# Recognizing an acidic surface on a Klebsiella cupin

A surface rich in carboxylates is hard to bind, because each charged group gives up favorable contacts with water when it is covered. This site on a cupin domain-containing protein from Klebsiella mixes glutamates with prolines and a few basic residues, so a partner must accommodate both signs of charge as well as small nonpolar patches. The binder is an antibody Fv. All structures and binding outcomes here are computed predictions, and none comes from an assay.

Target sequence: GARPTGGAPQVAGAMIYGEPQDAFTCGLFSSTEGSFTMTYPFTEHATVLEGEVELTVAGGEPQRFAPGDSWFVKQGTEVEWKILTPRFVKHYLANVETR

Starting Fv: VH: QVQLVQSGAEVKKPGASVKVSCKAFGYTFTNYRMHWVRQAPGQGLEWVGWIDPLFGYTRYAQKFQGRVTMTRDTSISTAYMELSRLRSDDTAVYYCARENRGKGYALDSWGQGTMVTVSS VL: DIQMTQSPSSVSASVGDRVTIACQASQYIYSFLNWYQQRPGKAPQLLIYKASTLQSGVPSRFSGSGSGTDFTLTINSLQPEDFATYYCQQSRDVRYTFGGGTKLEIK

Predicted structure:
Amino acid sequence: GARPTGGAPQVAGAMIYGEPQDAFTCGLFSSTEGSFTMTYPFTEHATVLEGEVELTVAGGEPQRFAPGDSWFVKQGTEVEWKILTPRFVKHYLANVETR
Amino acid sequence: QVQLVQSGAEVKKPGASVKVSCKAFGYTFTNYRMHWVRQAPGQGLEWVGWIDPLFGYTRYAQKFQGRVTMTRDTSISTAYMELSRLRSDDTAVYYCARENRGKGYALDSWGQGTMVTVSS
Amino acid sequence: DIQMTQSPSSVSASVGDRVTIACQASQYIYSFLNWYQQRPGKAPQLLIYKASTLQSGVPSRFSGSGSGTDFTLTINSLQPEDFATYYCQQSRDVRYTFGGGTKLEIK
């Protein structure tokens, strides 16, 4: 669901729990510097392990997250990502809400 | 009490390099970015760049790209700025300053400044 | 890079006067605008962050306002110790930039 908006970020993932298509997952995500926009297909709690990212929820003010910082984003939220360092790594827990 | 203590004044010839240090006290060094800002005599403040002391990532002002290197030694809570190929218009006071994410990413604590004079 | 244009470059005022300093960003910076005070021969000190929040220890005669691209620093009852140069600075971008400064001279 991510749509690049700047640079050529190279992304990667490593699952800790579940498979990528599962409703409930946990893993690591990494990216190089760049930007993209996504409408979140899941609700996510994430903690930054390395680097810095700026997230802007549609209509809101940008927030920067550095190692040790966390966020919570509900499914359906449109978020602009801007990775501010050569490398960025987060740990996440994600859940697709069904009903 | 946050305190940043910088190395002493330097006199250099054009073409040389200078390395200024900034020792941090009173906080966890790796939790805050360190910035360098310079001020030529009678002039305004000019941002040089920052270093993330935890991972060593840096960002420099474009005019300094290729001439400035920022490093740190986390074991002694010290940041460094090295400027190479010095020229007379690099004469300035160089400040280190701590970025505080909880204060709009403002520079909430400053070192005393280090005068670097470049003359032939 | 985001350019910061600060005006006026200097101002003379009397103790007790109200002084207003303007700062304009070349791009939208939300409220990521900080103000610093620099007294002669001293390092700068943080005065106001996030456009309008006073740093601890700063007297209430100082205030900041604005968002987006246009910002104002106001000193409501000028005191002799306010003789200094004031700088705005944007922290919206990873590359910070400062305004050119406003030198406040007391008559």

Binder residues are marked HC (heavy chain) or LC (light chain) and numbered sequentially along each chain. At the outset, HC R33, HC R59, HC R101, LC K50 and LC R92 form salt bridges with target E52, E33, D69, E61 and E54, respectively. Each step modifies the incumbent, the best design so far.

## 1. R to N at HC position 59

Set against the starting design, this variant is predicted to bind about equally well. HC R59 pairs with target E33 and hydrogen bonds to the backbone of target L84, whereas the shorter asparagine makes no lasting contact. The arginine's interactions may barely repay the cost of shedding water. The substitution is not kept.

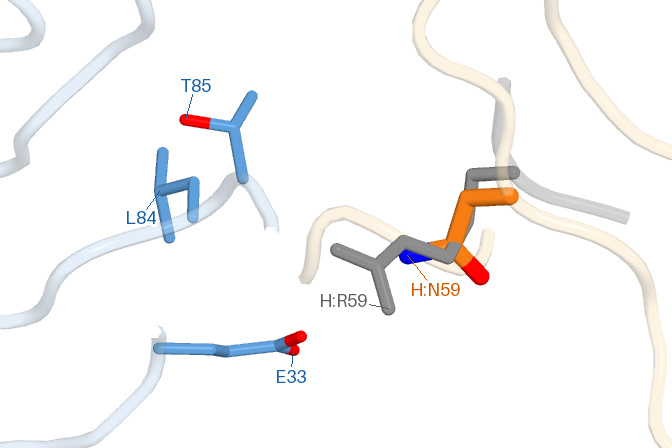
R to N at HC position 59, with the old side chain in gray, the new one in orange, and target E33, L84 and T85 in blue. Here and below, any dashes link polar atoms that lie close in one sampled model; the description keeps to bonds found in a majority of the models.

## 2. V to F at LC position 94

In this variant, the modelled interaction is weakened. LC V94 rests against target L84, a natural pairing of aliphatic groups. With phenylalanine, no reliable binding geometry emerges, so crowding by the larger ring is only a plausible explanation. Valine stays.

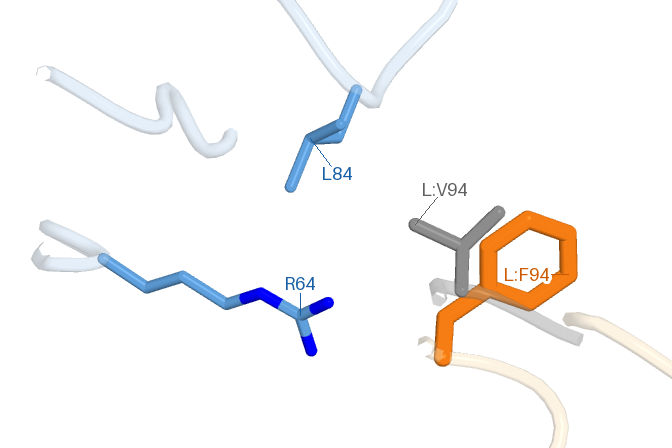
V to F at LC position 94, with target R64 and L84.

## 3. R to M at HC position 59 and D to V at LC position 93

These substitutions are expected to make the binder far inferior to the incumbent. Beforehand, HC R59 engages target E33 and L84, while LC D93 only grazes target R64 and K82. Afterward, the binder cannot be placed with confidence. Step 1 suggests that losing the arginine is tolerable, but either new hydrophobic residue could be at fault. Both are discarded.

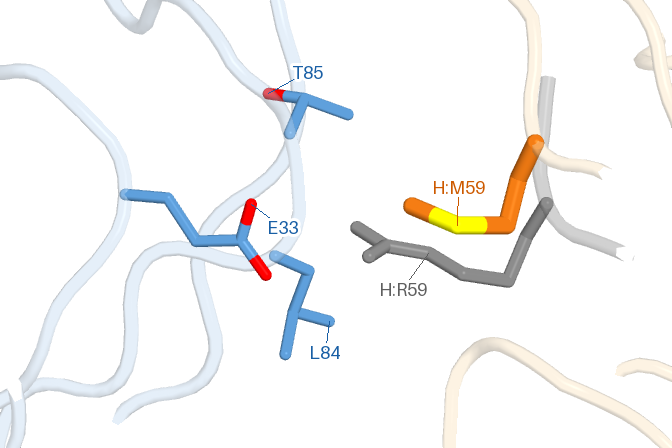
R to M at HC position 59, with target E33, L84 and T85.

## 4. K to D at HC position 103

Upon this charge reversal, the complex is predicted to form more readily. Neither residue holds a persistent contact with the target. Elsewhere, LC S91 gains a backbone hydrogen bond to target R64, and the charge of LC R92 no longer lies close to that arginine. The benefit is presumably indirect, through loop conformation or longer-range electrostatics. The variant becomes the incumbent.

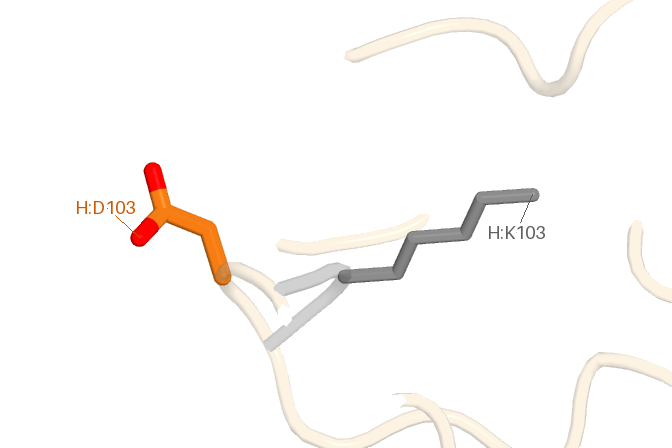
K to D at HC position 103, with the old binder laid onto the new pose and no target residue near enough to draw.

## 5. E to M at HC position 99

Assessed computationally, this substitution looks neutral. HC E99 only brushes target R64, and methionine finds no regular partner. Target R64 exchanges one like-charged neighbor, HC R33, for another, LC R92, which may leave the electrostatic balance little altered. Glutamate is retained.

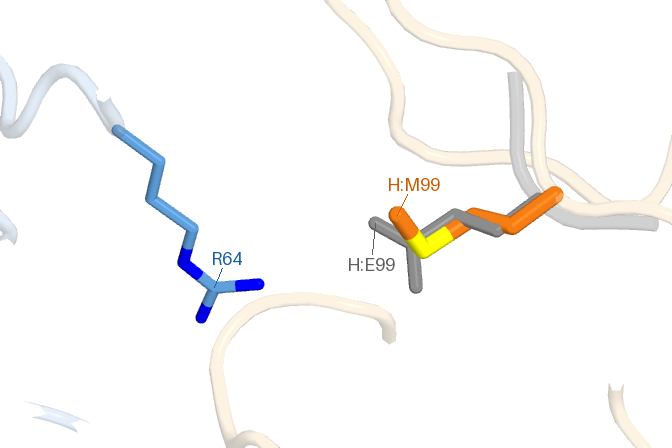
E to M at HC position 99, with target R64.

## 6. D to S at HC position 52 and Y to V at LC position 96

Compared with the incumbent, this variant is a stronger predicted binder. HC D52 has no stable contact, but serine hydrogen bonds to target E52. A neutral hydroxyl should suit that carboxylate better than a second negative charge does. Meanwhile, valine gives up the marginal contact of LC Y96 with target R64. The two contributions cannot be separated, and both substitutions are carried forward, in a model where HC E99 forms a salt bridge with target R64.

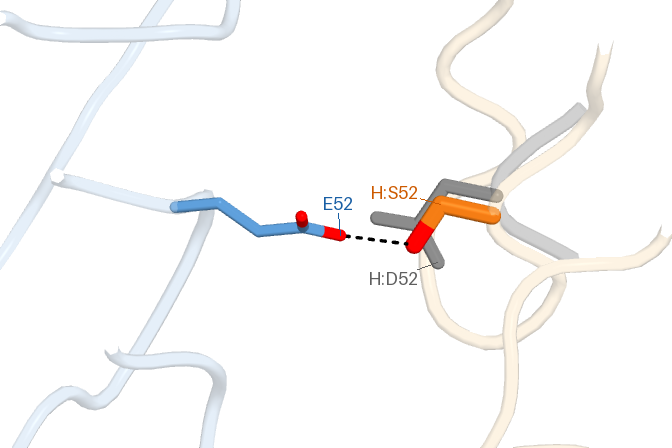
D to S at HC position 52, with target E52.

## 7. F to N at HC position 55

With asparagine here, the computed interaction is greatly weakened. The ring of HC F55 lies against target E50, while the small amide scarcely reaches target G51. The hydrogen bond from HC S52 to target E52 and the bridge from HC E99 to target R64 also disappear. The ring probably covers the glutamate's nonpolar stem and steadies the surrounding interface. The incumbent stands.

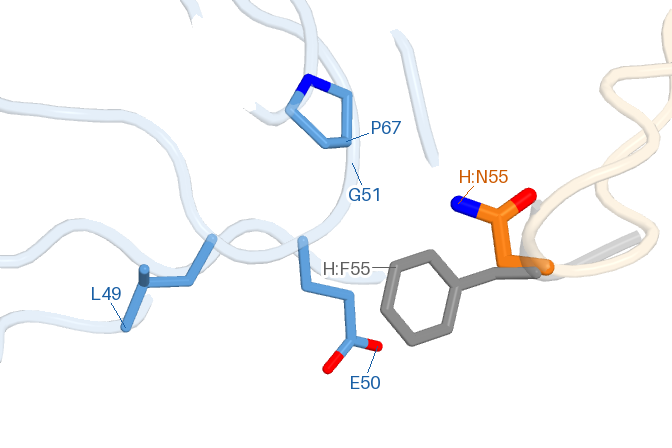
F to N at HC position 55, with target L49, E50, G51 and P67.

## 8. Y to R at HC position 105

This substitution is predicted to leave the binder far inferior to the incumbent. HC Y105 lies against target R64 and hydrogen bonds to its backbone. The variant yields no trustworthy arrangement, plausibly because it replaces an aromatic face with a positive charge beside another arginine. Tyrosine stays.

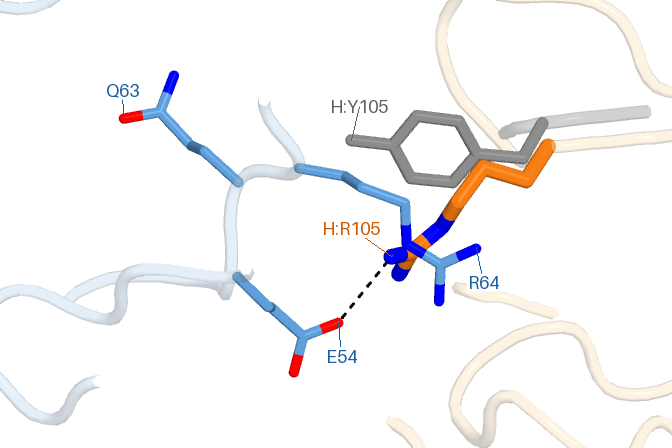
Y to R at HC position 105, with target E54, Q63 and R64.

## 9. F to T at HC position 55 and S to G at LC position 31

After these substitutions, the modelled complex forms much less readily. In the incumbent, HC F55 covers target E50 and LC S31 lightly touches target E61; the variant's contacts are too uncertain to read. Harm from losing the ring would agree with step 7, although glycine may also loosen its loop. Neither change is kept.

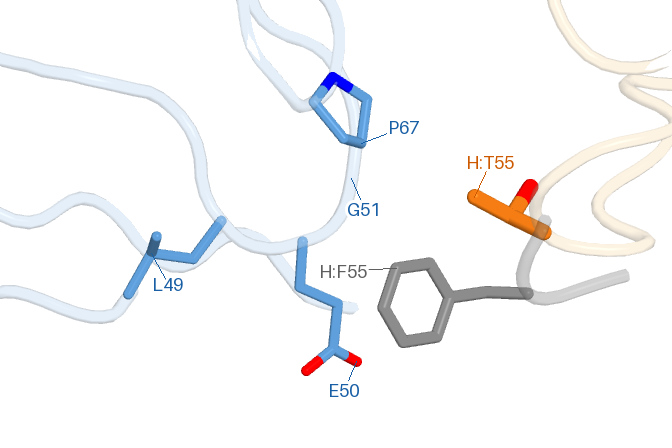
F to T at HC position 55, with target L49, E50, G51 and P67.

## 10. R to W at HC position 59 and R to M at LC position 92

By computation, this pair looks like a large setback. HC W59 keeps the hydrogen bond to the target L84 backbone, and LC M92 keeps both the packing against target P62 and the backbone bond to target R64. However, the salt bridges to target E33 and E54 vanish, as does that between HC E99 and target R64. Since the first proves dispensable in step 1, suspicion falls on the other bridges or on tryptophan's bulk. The pair is discarded.

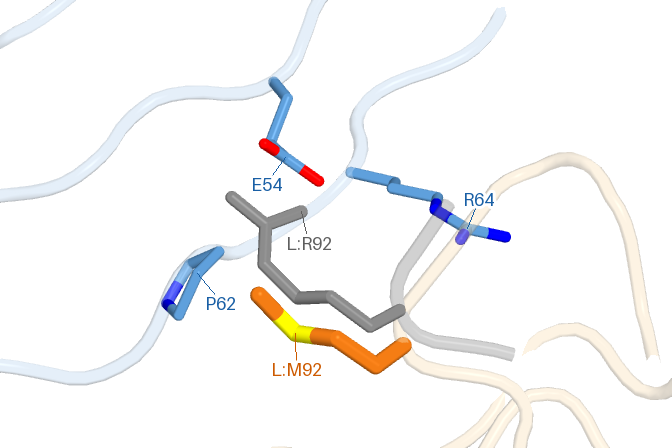
R to M at LC position 92, with target E54, P62 and R64.

## 11. Y to D at HC position 105

Set against the incumbent, this variant is predicted to be a much weaker binder. Aspartate might seem a good partner for target R64, but no dependable geometry replaces the tyrosine's packing and backbone hydrogen bond. Together with step 8, this suggests that a broad ring serves better here than either charge. The incumbent is unchanged.

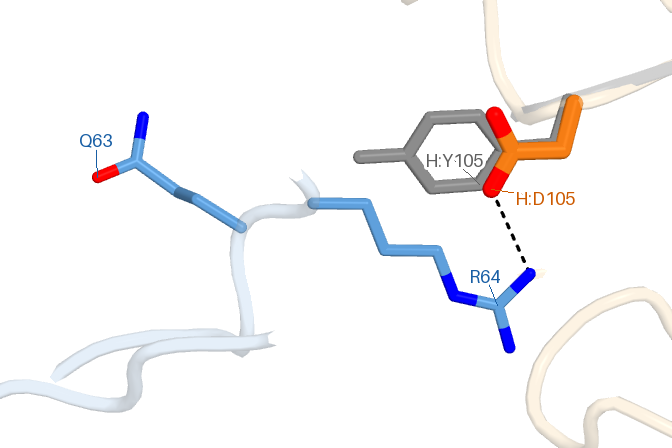
Y to D at HC position 105, with target Q63 and R64.

## 12. R to H at HC position 33 and Y to W at HC position 105

In this variant, the predicted interaction is roughly preserved. Histidine replaces the salt bridge to target E52 with a hydrogen bond and packing, and removes a positive charge near target R64. Tryptophan loses the bond to the target R64 backbone but spreads over target Q63 and R64. New contacts from HC F55 and HC R101 to target P67 may offset the losses, which include the HC E99 bridge. Neither substitution is adopted.

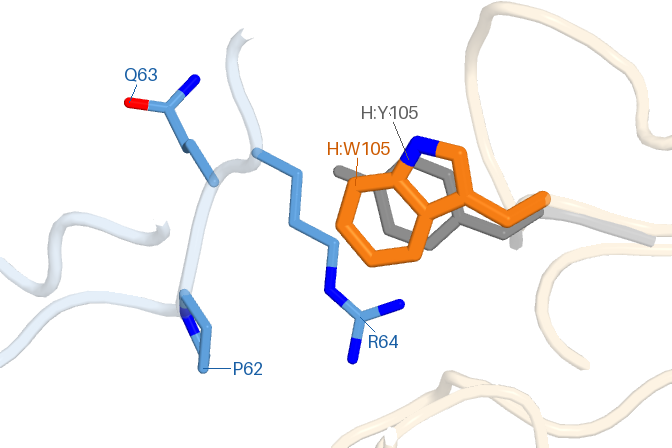
Y to W at HC position 105, with target P62, Q63 and R64.

## 13. R to N at HC position 59 and R to K at HC position 101

Together, these substitutions are expected to make the binder superior to the incumbent. Asparagine gives up the contacts with target E33 and L84, and lysine only skims target D69, where arginine makes a salt bridge. In return, HC F55 gains packing against target P67, and LC V94 against target R64. Releasing two salt bridges may let the binder settle more closely, though the credit cannot be assigned to either change. Both enter the incumbent.

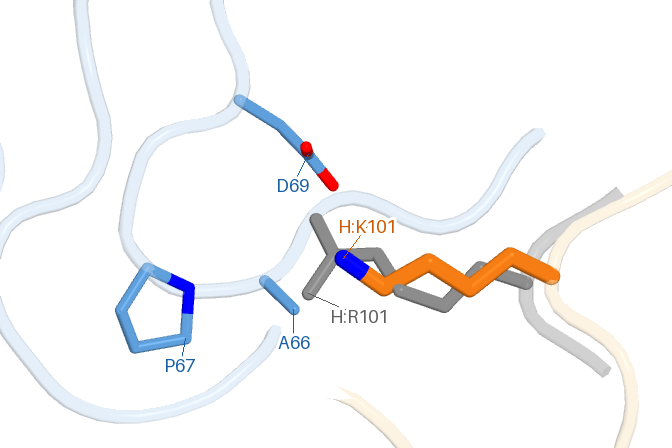
R to K at HC position 101, with target A66, P67 and D69.

## 14. D to L at HC position 103 and Y to F at HC position 105

With this pair, the complex is computed to form far less readily. Phenylalanine still lies against target R64 but loses the hydrogen bond to its backbone, while leucine, like aspartate, makes no lasting contact. HC E99 loses its bridge to target R64, although HC K101 gains one to target D69. Step 12 tolerates the same two losses, so the missing aspartate may matter, or phenylalanine may compensate less well than tryptophan. Both changes are dropped.

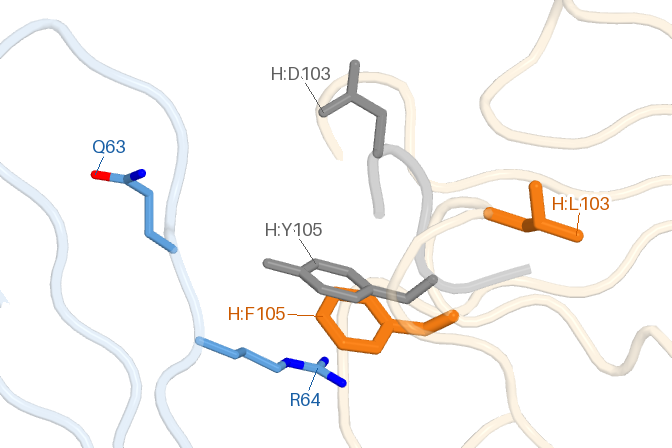
Y to F at HC position 105 and D to L at HC position 103, with target Q63 and R64.

## 15. R to Y at HC position 33

In the model, this substitution looks like a severe loss. Tyrosine exchanges the salt bridge to target E52 for a hydrogen bond and packing, and HC S52 loses its own bond to that glutamate. Histidine makes the same kinds of contact in step 12 without a net penalty, so charge alone is an incomplete explanation. The larger ring perhaps disturbs the serine's interaction. Arginine stays.

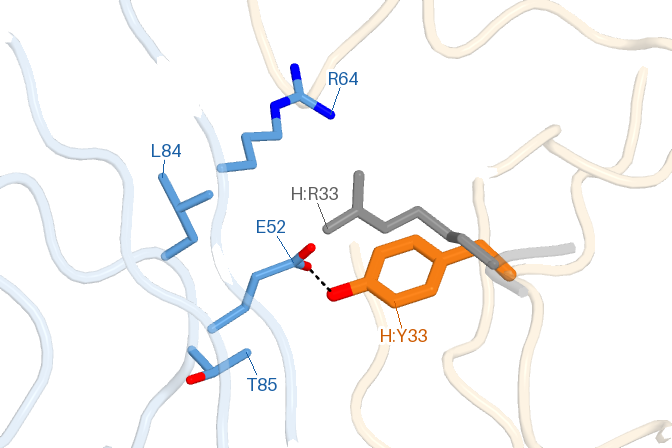
R to Y at HC position 33, with target E52, R64, L84 and T85.

## 16. K to Y at LC position 50

Relative to the incumbent, this variant is predicted to be a roughly equivalent binder. The salt bridge from LC K50 to target E61 becomes a hydrogen bond, suggesting that this loop glutamate accepts a neutral donor about as well as a charged one. Lysine is retained.

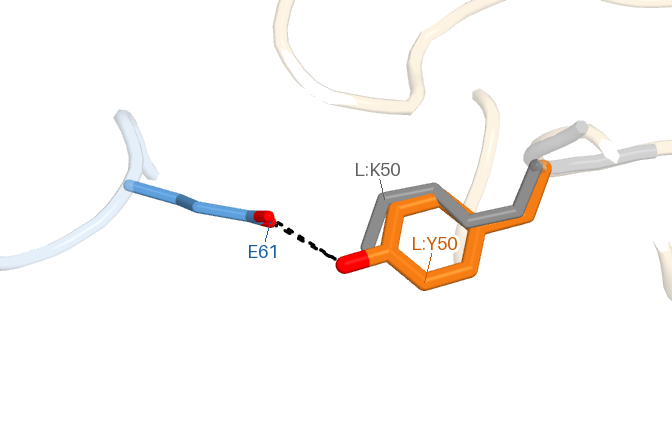
K to Y at LC position 50, with target E61.

## The resulting design and the site's preferences

The best design is that of step 13, predicted to bind far better than the start. It carries D to S at HC position 52, R to N at HC position 59, R to K at HC position 101, K to D at HC position 103 and Y to V at LC position 96.

Final Fv: VH: QVQLVQSGAEVKKPGASVKVSCKAFGYTFTNYRMHWVRQAPGQGLEWVGWISPLFGYTNYAQKFQGRVTMTRDTSISTAYMELSRLRSDDTAVYYCARENKGDGYALDSWGQGTMVTVSS VL: DIQMTQSPSSVSASVGDRVTIACQASQYIYSFLNWYQQRPGKAPQLLIYKASTLQSGVPSRFSGSGSGTDFTLTINSLQPEDFATYYCQQSRDVRVTFGGGTKLEIK

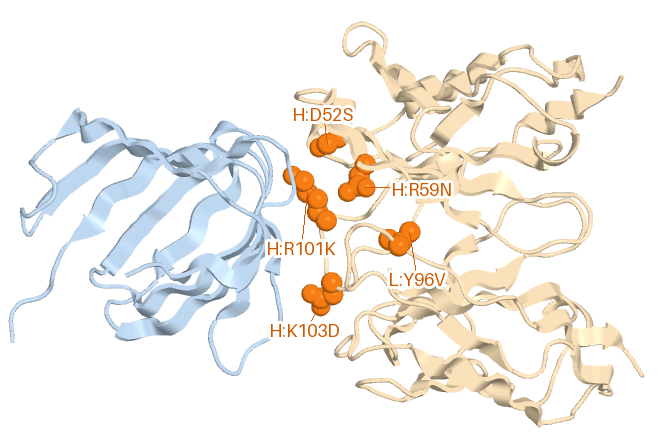
The final complex, with the target in pale blue, the binder in pale orange and the side chains that differ from the start as orange spheres.

The predictions favor aromatic packing supported by selected polar contacts. HC F55 covers target E50 and P67, while HC Y105 lies against target R64, which is also held by HC E99 and by backbone hydrogen bonds from LC S91 and LC R92. HC Y57, LC Y30 and LC F32 add further rings, though their importance is untested. Target E52 is well served by HC R33 with a small neutral donor at HC position 52, target E54 by LC R92, and target E61 by either lysine or tyrosine at LC position 50. A compact valine is favored at LC position 94, and aspartate at HC position 103 despite its lack of direct contact.

The models disfavor small polar residues at HC position 55, either charge at HC position 105, tyrosine at HC position 33 and phenylalanine at LC position 94. Nor do they reward pairing every carboxylate, since the best design does without salt bridges to target E33 and D69.